# Mutating a nanobody against glucose-inhibited division protein B

Target, glucose-inhibited division protein B from an unclassified Veillonella: MGLHKVTTLHGRAEDISHDSAHREAYDLVTSRAVARLPVLLEWALPYVKQNGYMVALKGAAYEEEMAEASKALKILKGSIEQVKPVQLPTLDDKRAIIYIKKTGVTPKLYPRKPKDIKTKPLV

Starting nanobody: EVQLVESGGGLVQAGGSLRLSCAASGSTFIDIAMGWYRQAPGKQRVVVASILPIGVAFYSNSVKGRFTISRDNAKNTVYLQMNSLKPEDTAVYYCWLLSDDFRNYWGQGTQVTVSS

Co-folded model of the target and the binder:
């Protein structure tokens, strides 16, 4: 089973992942939200089953964002399994597809309230 | 733009097997996932199986142990081996691709009919 998460619902998404019908219920979660990787991780990993995957598409700063994500990954129980760099034929910008495996159960505190996620990201 | 071309559907007796194929083509694209959905008469389209470029596969509970999804990244082709088919597997099977801009692409569908 897979789920596509609409970025326009990110504030509501934090509430929904506390619902047992949705929490850790999905094999594959993708996110279109424009946010740094630690924030995306806190939004998405609570939806992912153990051994399921989160997929993030990141632009030129992806290496920096991965470095920022170490704390979030440990807290939220995720691990970067593979980074697939991509180059579009007509663009100079670096991009990558990041595959993050869910390695355990995310603590119930997470996701925090939307304000805390944005102002105090897990970095 | 991505085009998906399916093949392999047909009529089979219960307990039999079919193998579906789907080739993706088009100008430059990068997929995040590929897979198969199905739609039985009067029902919503639901996921059957999906697979990531890194080879990790997911299955709906109704097909686990009977169906196997695989892919050939060099050919941009995904396969669905369907064994131990049941009448309730009767549906139109759609190839699905999620691209790196998060667009969904669908094939035209191929009919699978399982007779008792």
């Amino acid at each position: 089973m897979g789920l596509h998460k609409v970025t326009t619902l990110h504030g509501r998404a934090e509430d929904i992942s506390h619902d047992s019908a949705h929490r850790e219920a999905y094999d594959l979660v993708t996110s279109r939200a424009v946010a740094r990787l630690p924030v995306l991780l806190e939004w998405a990993l609570p939806y992912v089953k153990q051994n399921g995957y989160m997929v993030a598409l990141k632009g030129a700063a992806y290496e920096e964002e991965m470095a920022e994500a170490s704390k979030a990954l440990k807290i939220l129980k995720g691990s970067i399994e593979q980074v697939k760099p991509v180059q579009l034929p007509t663009l100079d910008d670096k991009r990558a597809i990041i595959y993050i495996k869910k390695t355990g159960v995310t603590p119930k505190l997470y996701p925090r309230k939307p304000k805390d996620i944005k102002t105090k990201p897990l970095v | 733009e991505v085009q998906l071309v399916e093949s392999g559907g047909g009529l089979v007796q219960a307990g039999g097997s079919l193998r579906l194929s789907c080739a993706a083509s088009g100008s430059t694209f990068i997929d995040i996932a590929m897979g198969w959905y199905r739609q039985a008469p009067g029902k919503q389209r639901v996921v059957v199986a999906s697979i990531l470029p890194i080879g990790v596969a997911f299955y709906s509970n109704s097909v686990k142990g009977r169906f196997t999804i695989s892919r050939d990244n060099a050919k941009n082709t995904v396969y669905l081996q369907m064994n131990s088919l049941k009448p309730e597997d009767t549906a139109v099977y759609y190839c699905w691709l999620l691209s790196d801009d998060f667009r969904n692409y669908w094939g035209q569908g191929t009919q699978v009919t399982v007779s008792s």

The site consists mostly of β-strands. These present the target's Leu28, Tyr53, Val55, Leu57, Ile97 and Tyr99, while its loops contribute Asp27, Arg32, Val86 and Leu88.

All structures and binding changes here are computed, with nothing measured. Each candidate is built from and compared with the template, the best design so far. Mutations always refer to the binder, and numbering is sequential along each chain rather than by an antibody scheme.

## p.Ser50Phe

Binder Ser50, in CDR2, has no stable partner on the target. Under p.Ser50Phe, the interface is predicted to become stronger. The ring rests against target Asp27 and Leu28, probably filling space that serine leaves empty. This candidate becomes the template.

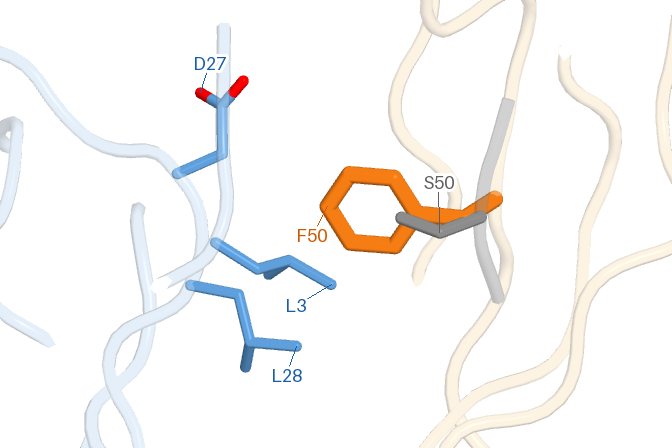
p.Ser50Phe, with the old side chain gray, the new one orange, and target Leu3, Asp27 and Leu28 blue. Dashes in these pictures mark polar contacts in a single prediction; only those that persist from model to model count as bonds in the text.

## p.Ile54Phe

Binder Ile54, also in CDR2, lies against target Gln82 and Tyr99. The phenylalanine variant is expected to bind far more avidly than the template. It keeps these partners and adds target Tyr53, suggesting that a broad ring suits this tyrosine-rich surface. The mutation is carried forward.

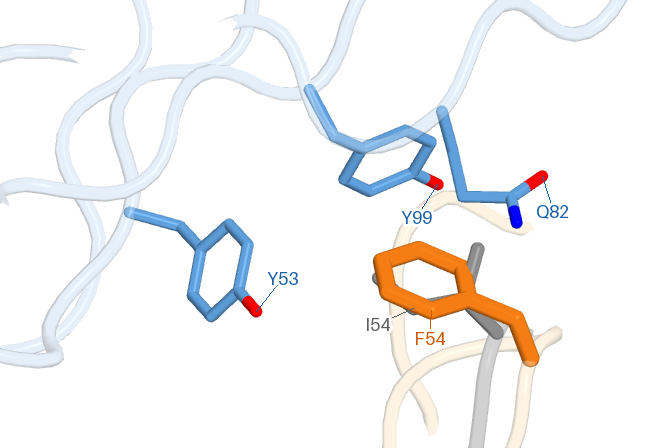
p.Ile54Phe beside target Tyr53, Gln82 and Tyr99.

## p.Ile30Gln and p.Asp100Trp

In the binder, CDR1's Ile30 touches target Val86, while CDR3's Asp100 grazes target Leu57 and Ile97. Judged against the template, the double variant's predicted hold is firmer. Gln30 hydrogen-bonds to the target backbone at Pro85 and Gln87, and Trp100 covers target Leu57, Val86 and Leu88, although binder Pro53 leaves target Tyr99. Either mutation could explain the gain, and both enter the template.

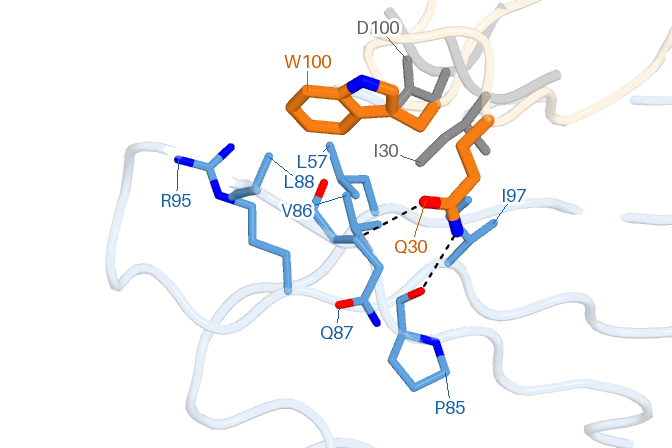
p.Ile30Gln and p.Asp100Trp with target Leu57, Pro85, Val86, Gln87 and Leu88.

## p.Phe54Asn

Binder Phe54 meets target Tyr53, Gln82 and Tyr99. Here p.Phe54Asn lowers predicted binding. The small polar amide only brushes target Glu81 and Gln82, and apparently cannot replace the ring's packing.

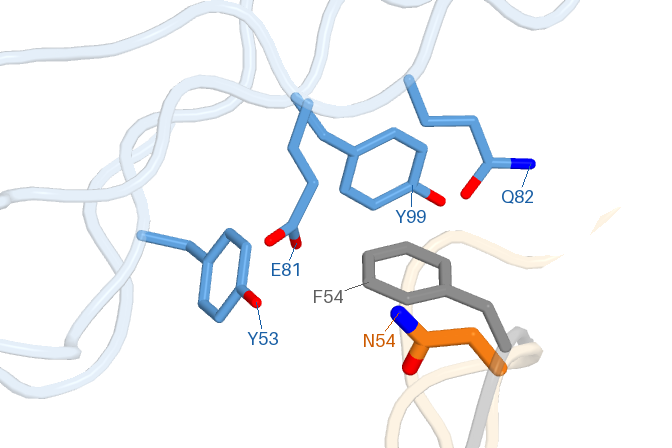
p.Phe54Asn among target Tyr53, Glu81, Gln82 and Tyr99.

## p.Ile32Gln and p.Trp100Phe

Binder Ile32, in CDR1, sits against target Val55, Ile97 and Tyr99, with a backbone hydrogen bond to that tyrosine. Binder Trp100 covers target Leu57, Val86 and Leu88. Under these mutations, the modelled interface becomes much weaker.

Gln32 makes no lasting contact, while Phe100 trades target Leu57 for Ile97. A polar amide plausibly fits the hydrophobic strand surface poorly, but the smaller ring may share the blame.

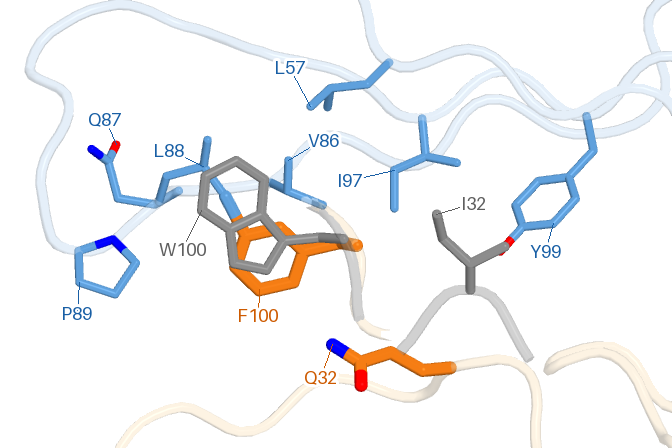
p.Ile32Gln and p.Trp100Phe with target Leu57, Val86, Leu88, Ile97 and Tyr99.

## p.Gln30Val

Binder Gln30 bonds to the target backbone at Pro85 and Gln87. The valine variant is expected to bind about as well as the template, which is retained. Valine touches target Lys84, and binder Asp31 forms a salt bridge with that lysine, perhaps offsetting the lost hydrogen bonds.

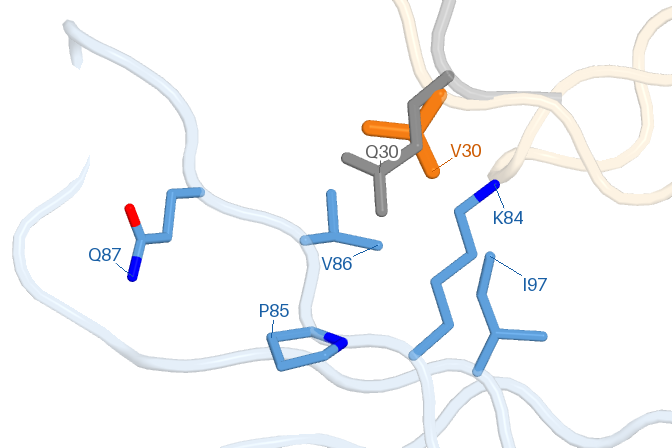
p.Gln30Val near target Lys84, Pro85 and Gln87.

## p.Leu52Arg

Binder Leu52, in CDR2, nestles against target Tyr53 and Tyr99. Judged against the template, the arginine variant's predicted hold is far looser. The variant cannot be placed reliably on the target, so there are no new contacts to interpret. Burying a long, charged side chain here may be costly.

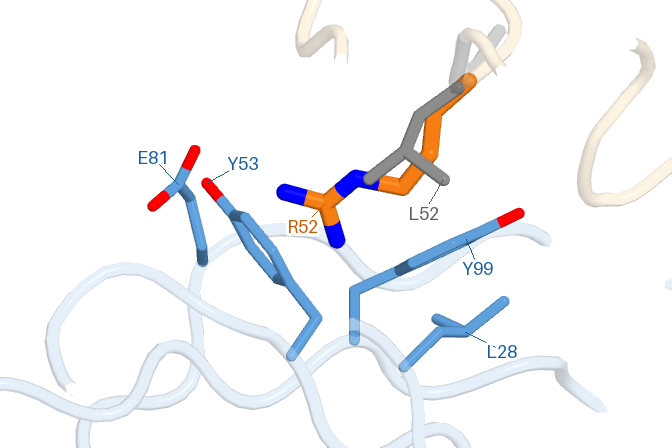
p.Leu52Arg overlaid on the template's pose, with target Leu28, Tyr53, Glu81 and Tyr99.

## p.Gln30Arg and p.Phe58Leu

Binder Gln30 bonds to the target backbone, and CDR2's Phe58 spans target Asp27, Gly52 and Tyr53. Here the pair of mutations lowers computed binding. Arg30 merely skims target Lys84, Pro85 and Val86. Leu58 retains only target Tyr53, which exchanges binder Phe54 for binder Val56. Losses at either mutated position could be responsible.

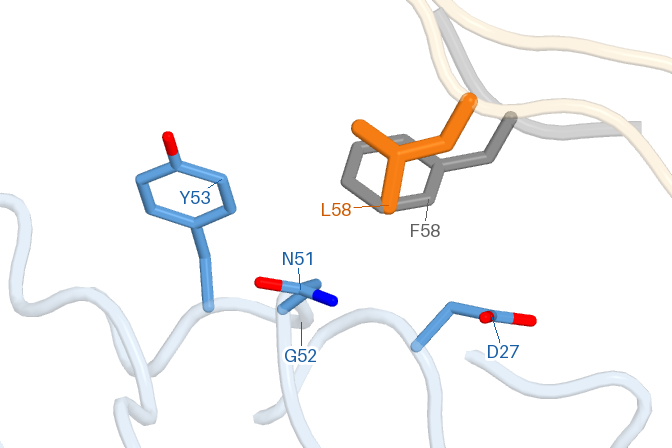
p.Phe58Leu beside target Asp27, Gly52 and Tyr53.

## p.Phe58Pro and p.Leu98Ile

Binder Phe58 lies across target Asp27, Gly52 and Tyr53, whereas CDR3's Leu98 scarcely reaches target Leu28 and Thr30. Under these mutations, the interface is predicted to weaken. Pro58 loses steady contact, Ile98 remains marginal, and binder Phe54 again leaves target Tyr53. Removing the ring at position 58 is the likelier cause, though it is not tested alone.

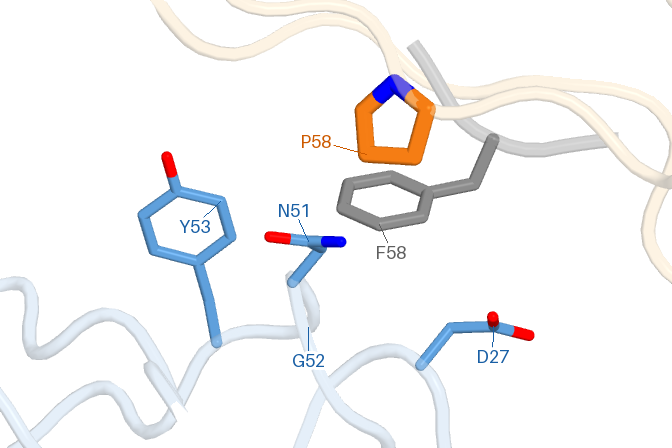
p.Phe58Pro beside target Asp27, Gly52 and Tyr53.

## p.Asn104Pro

Binder Asn104, in CDR3, has no persistent target contact. The proline variant is expected to bind about as avidly as the template. Proline is equally unengaged, and a new contact between binder Phe102 and target Ala56 brings no evident benefit.

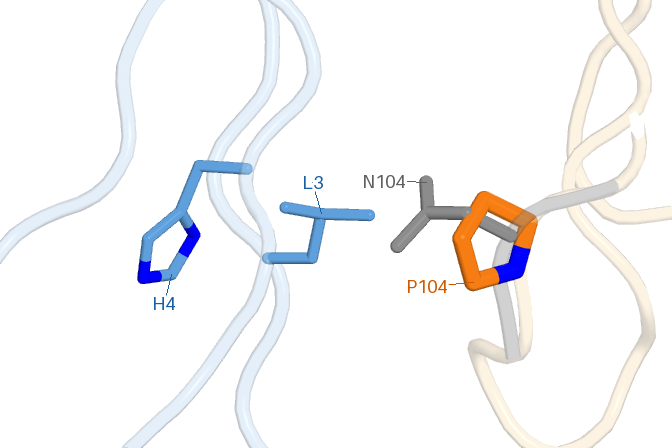
p.Asn104Pro with target Leu3 and His4.

## p.Phe54Ile and p.Trp100Asp

These reversions replace binder Phe54, against target Tyr53, Gln82 and Tyr99, and binder Trp100, against target Leu57, Val86 and Leu88. Compared with the template, this candidate's modelled hold is much looser. Ile54 misses target Tyr99, as does binder Ile32, and Asp100 hardly reaches target Leu57 and Ile97. Thinner packing on both patches probably explains the drop.

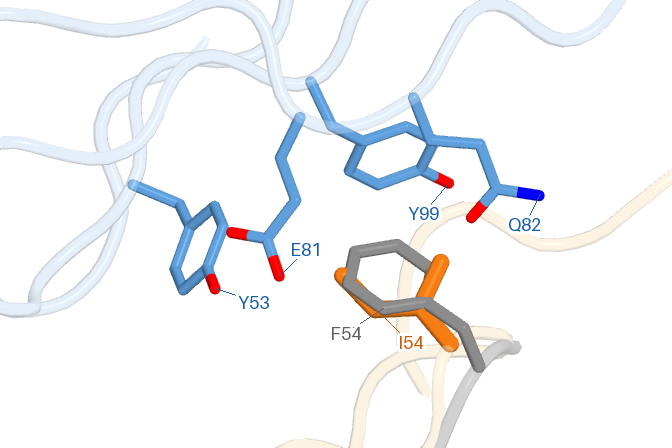
p.Phe54Ile among target Tyr53, Gln82 and Tyr99.

## p.Gln30Ile

This reversion removes the amide that bonds to the backbone of target Pro85 and Gln87. Here p.Gln30Ile keeps predicted binding steady. Isoleucine leans on target Val86 and Leu88 instead. Because binder Trp100 is still present, the earlier joint gain appears to come mainly from p.Asp100Trp.

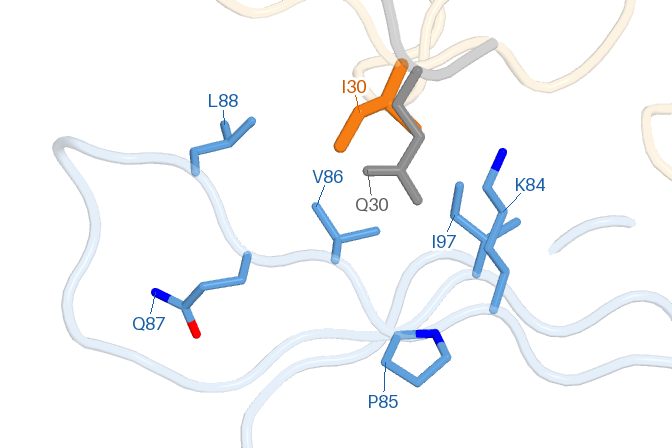
p.Gln30Ile near target Pro85, Val86, Gln87 and Leu88.

## p.Phe54Gly

This mutation removes the side chain lying against target Tyr53, Gln82 and Tyr99. Under p.Phe54Gly, the computed interface becomes far weaker. Glycine keeps none of that packing, and a new backbone hydrogen bond from binder Asp101 to target Arg32 evidently cannot compensate.

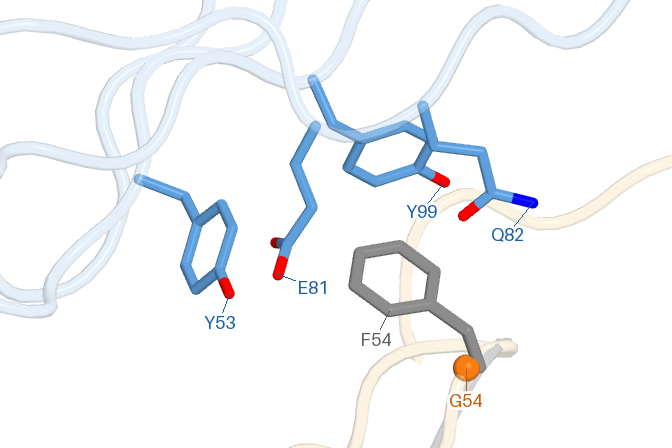
p.Phe54Gly among target Tyr53, Gln82 and Tyr99.

## p.Phe102Tyr

Binder Phe102, in CDR3, contacts target Thr30, Ser31, Arg32 and Leu57. The tyrosine variant is predicted to bind about as well as the template. It preserves this packing and adds hydrogen bonds, from its own backbone to target Arg32 and from its side chain to the backbone of target Leu57. These may only repay the cost of stripping water from polar groups.

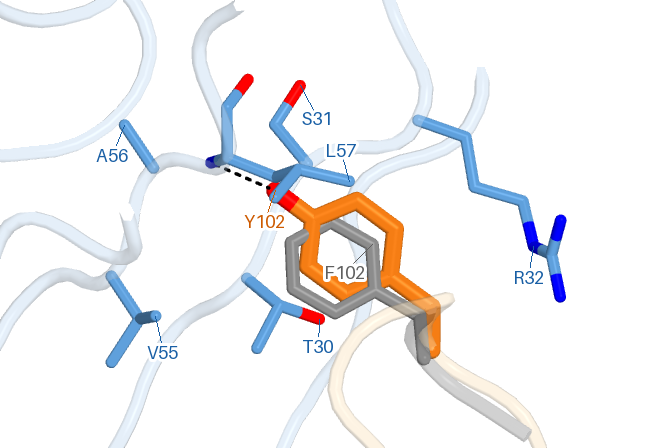
p.Phe102Tyr with target Thr30, Ser31, Arg32 and Leu57.

## p.Gln30Glu

Binder Gln30 offers a neutral amide to the target backbone at Pro85 and Gln87. Judged against the template, the glutamate variant's predicted hold is neither firmer nor looser. Glu30 forms a salt bridge with target Lys84 and touches target Val86, apparently another even exchange.

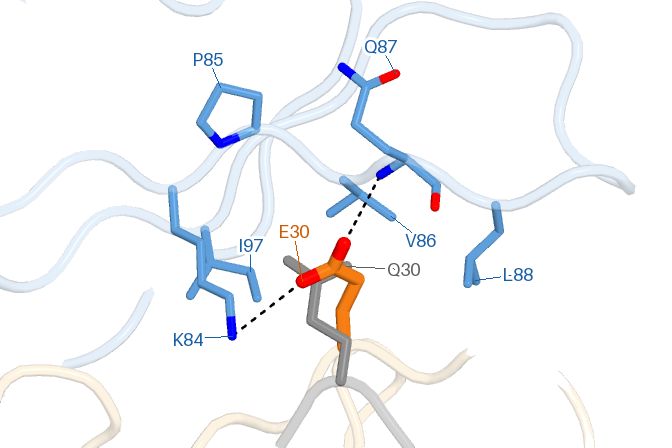
p.Gln30Glu near target Lys84, Pro85, Val86 and Gln87.

## p.Leu52Tyr and p.Val56Gln

In the binder's CDR2, Leu52 contacts target Tyr53 and Tyr99, while Val56 grazes the former. Here the two mutations lower modelled binding. Tyr52 adds target Leu28 and Gln56 settles against target Tyr53. However, binder Phe50 loses target Asp27, and binder Phe58 loses target Gly52 and Tyr53. One or both larger side chains may be crowding useful neighbours aside.

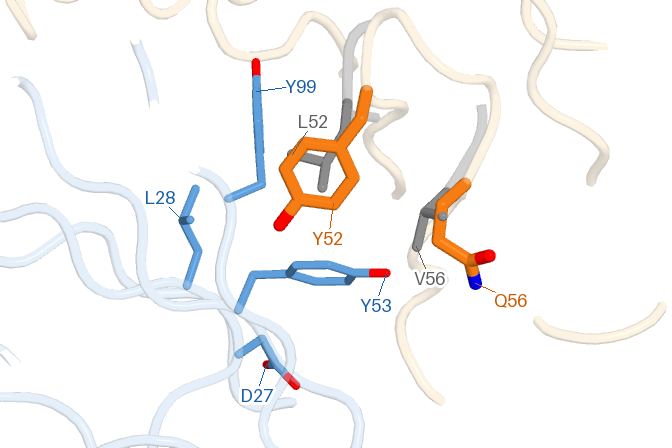
p.Leu52Tyr and p.Val56Gln with target Asp27, Leu28, Tyr53 and Tyr99.

## p.Phe54Trp

This mutation enlarges the ring facing target Tyr53, Gln82 and Tyr99. Under p.Phe54Trp, the predicted interface becomes neither stronger nor weaker. Tryptophan keeps those partners and hydrogen-bonds to target Glu81, so phenylalanine seems already to supply the useful aromatic surface.

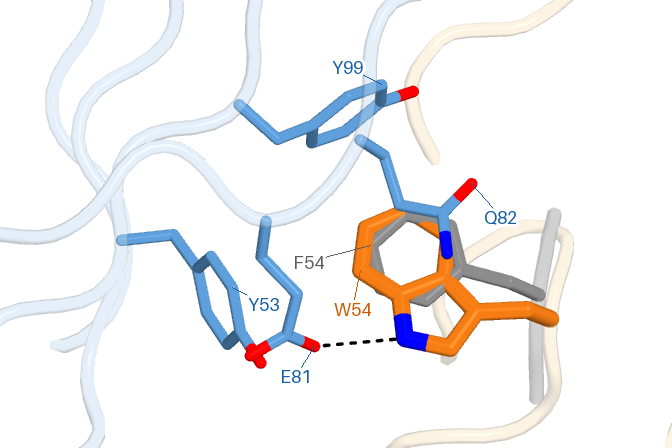
p.Phe54Trp among target Tyr53, Glu81, Gln82 and Tyr99.

## p.Phe54Ile

Binder Phe54, against target Tyr53, Gln82 and Tyr99, now reverts alone. The isoleucine variant is expected to bind less avidly than the template. Of those partners it keeps only Tyr53, again pointing to the value of a ring. The loss is milder than when p.Trp100Asp accompanies it, supporting a separate contribution from binder Trp100.

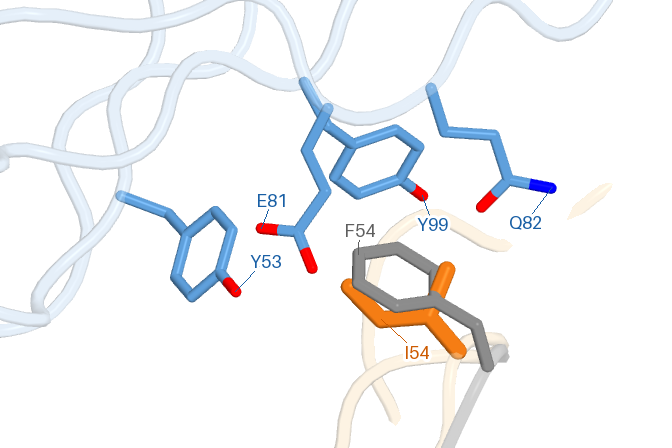
p.Phe54Ile with target Tyr53, Glu81, Gln82 and Tyr99.

## p.Asp101Ser

Binder Asp101, in CDR3, only brushes target Leu57. Here p.Asp101Ser leaves computed binding steady. Serine finds no lasting partner, suggesting that this side chain contributes little.

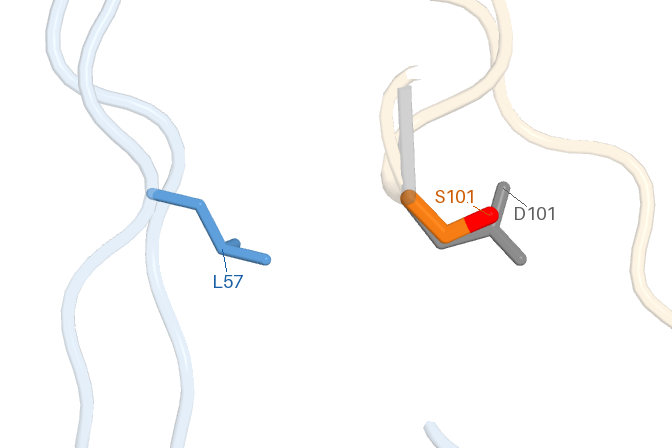
p.Asp101Ser beside target Leu57.

## The resulting design

The best design overall is the third candidate, carrying p.Ile30Gln, p.Ser50Phe, p.Ile54Phe and p.Asp100Trp, with no later mutation retained. Its interface is modelled with confidence, and it is predicted to bind far better than the starting nanobody.

Final sequence: EVQLVESGGGLVQAGGSLRLSCAASGSTFQDIAMGWYRQAPGKQRVVVAFILPFGVAFYSNSVKGRFTISRDNAKNTVYLQMNSLKPEDTAVYYCWLLSWDFRNYWGQGTQVTVSS

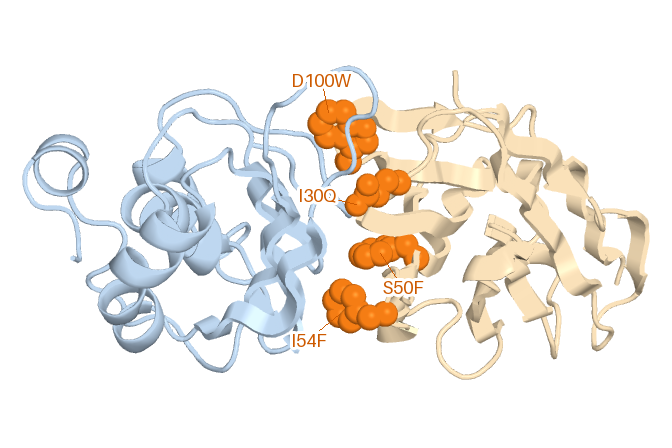
The whole complex, with the target pale blue, the binder pale orange and the mutated side chains as orange spheres.

## What this target wants from a binder

The predictions favor broad hydrophobic and aromatic packing. The clearest evidence supports binder Phe50 against target Asp27 and Leu28, phenylalanine or tryptophan at binder position 54 against target Tyr53, Gln82 and Tyr99, and binder Trp100 over target Leu57, Val86 and Leu88.

They also favor keeping the binder's Ile32, Leu52 and Phe58, although the evidence for positions 32 and 58 comes from paired mutations. Binder position 102 packs about equally well with phenylalanine or tyrosine. Its position 30 accepts glutamine, valine, isoleucine or glutamate, and positions 101 and 104 tolerate the changes tried.

The binder changes to avoid are losing the ring at 54, placing arginine at 52 and returning aspartate to 100, along with enlarging 52 and 56 together. Extra hydrogen bonds or salt bridges bring no clear predicted gain by themselves, so covering the target's nonpolar surface comes first.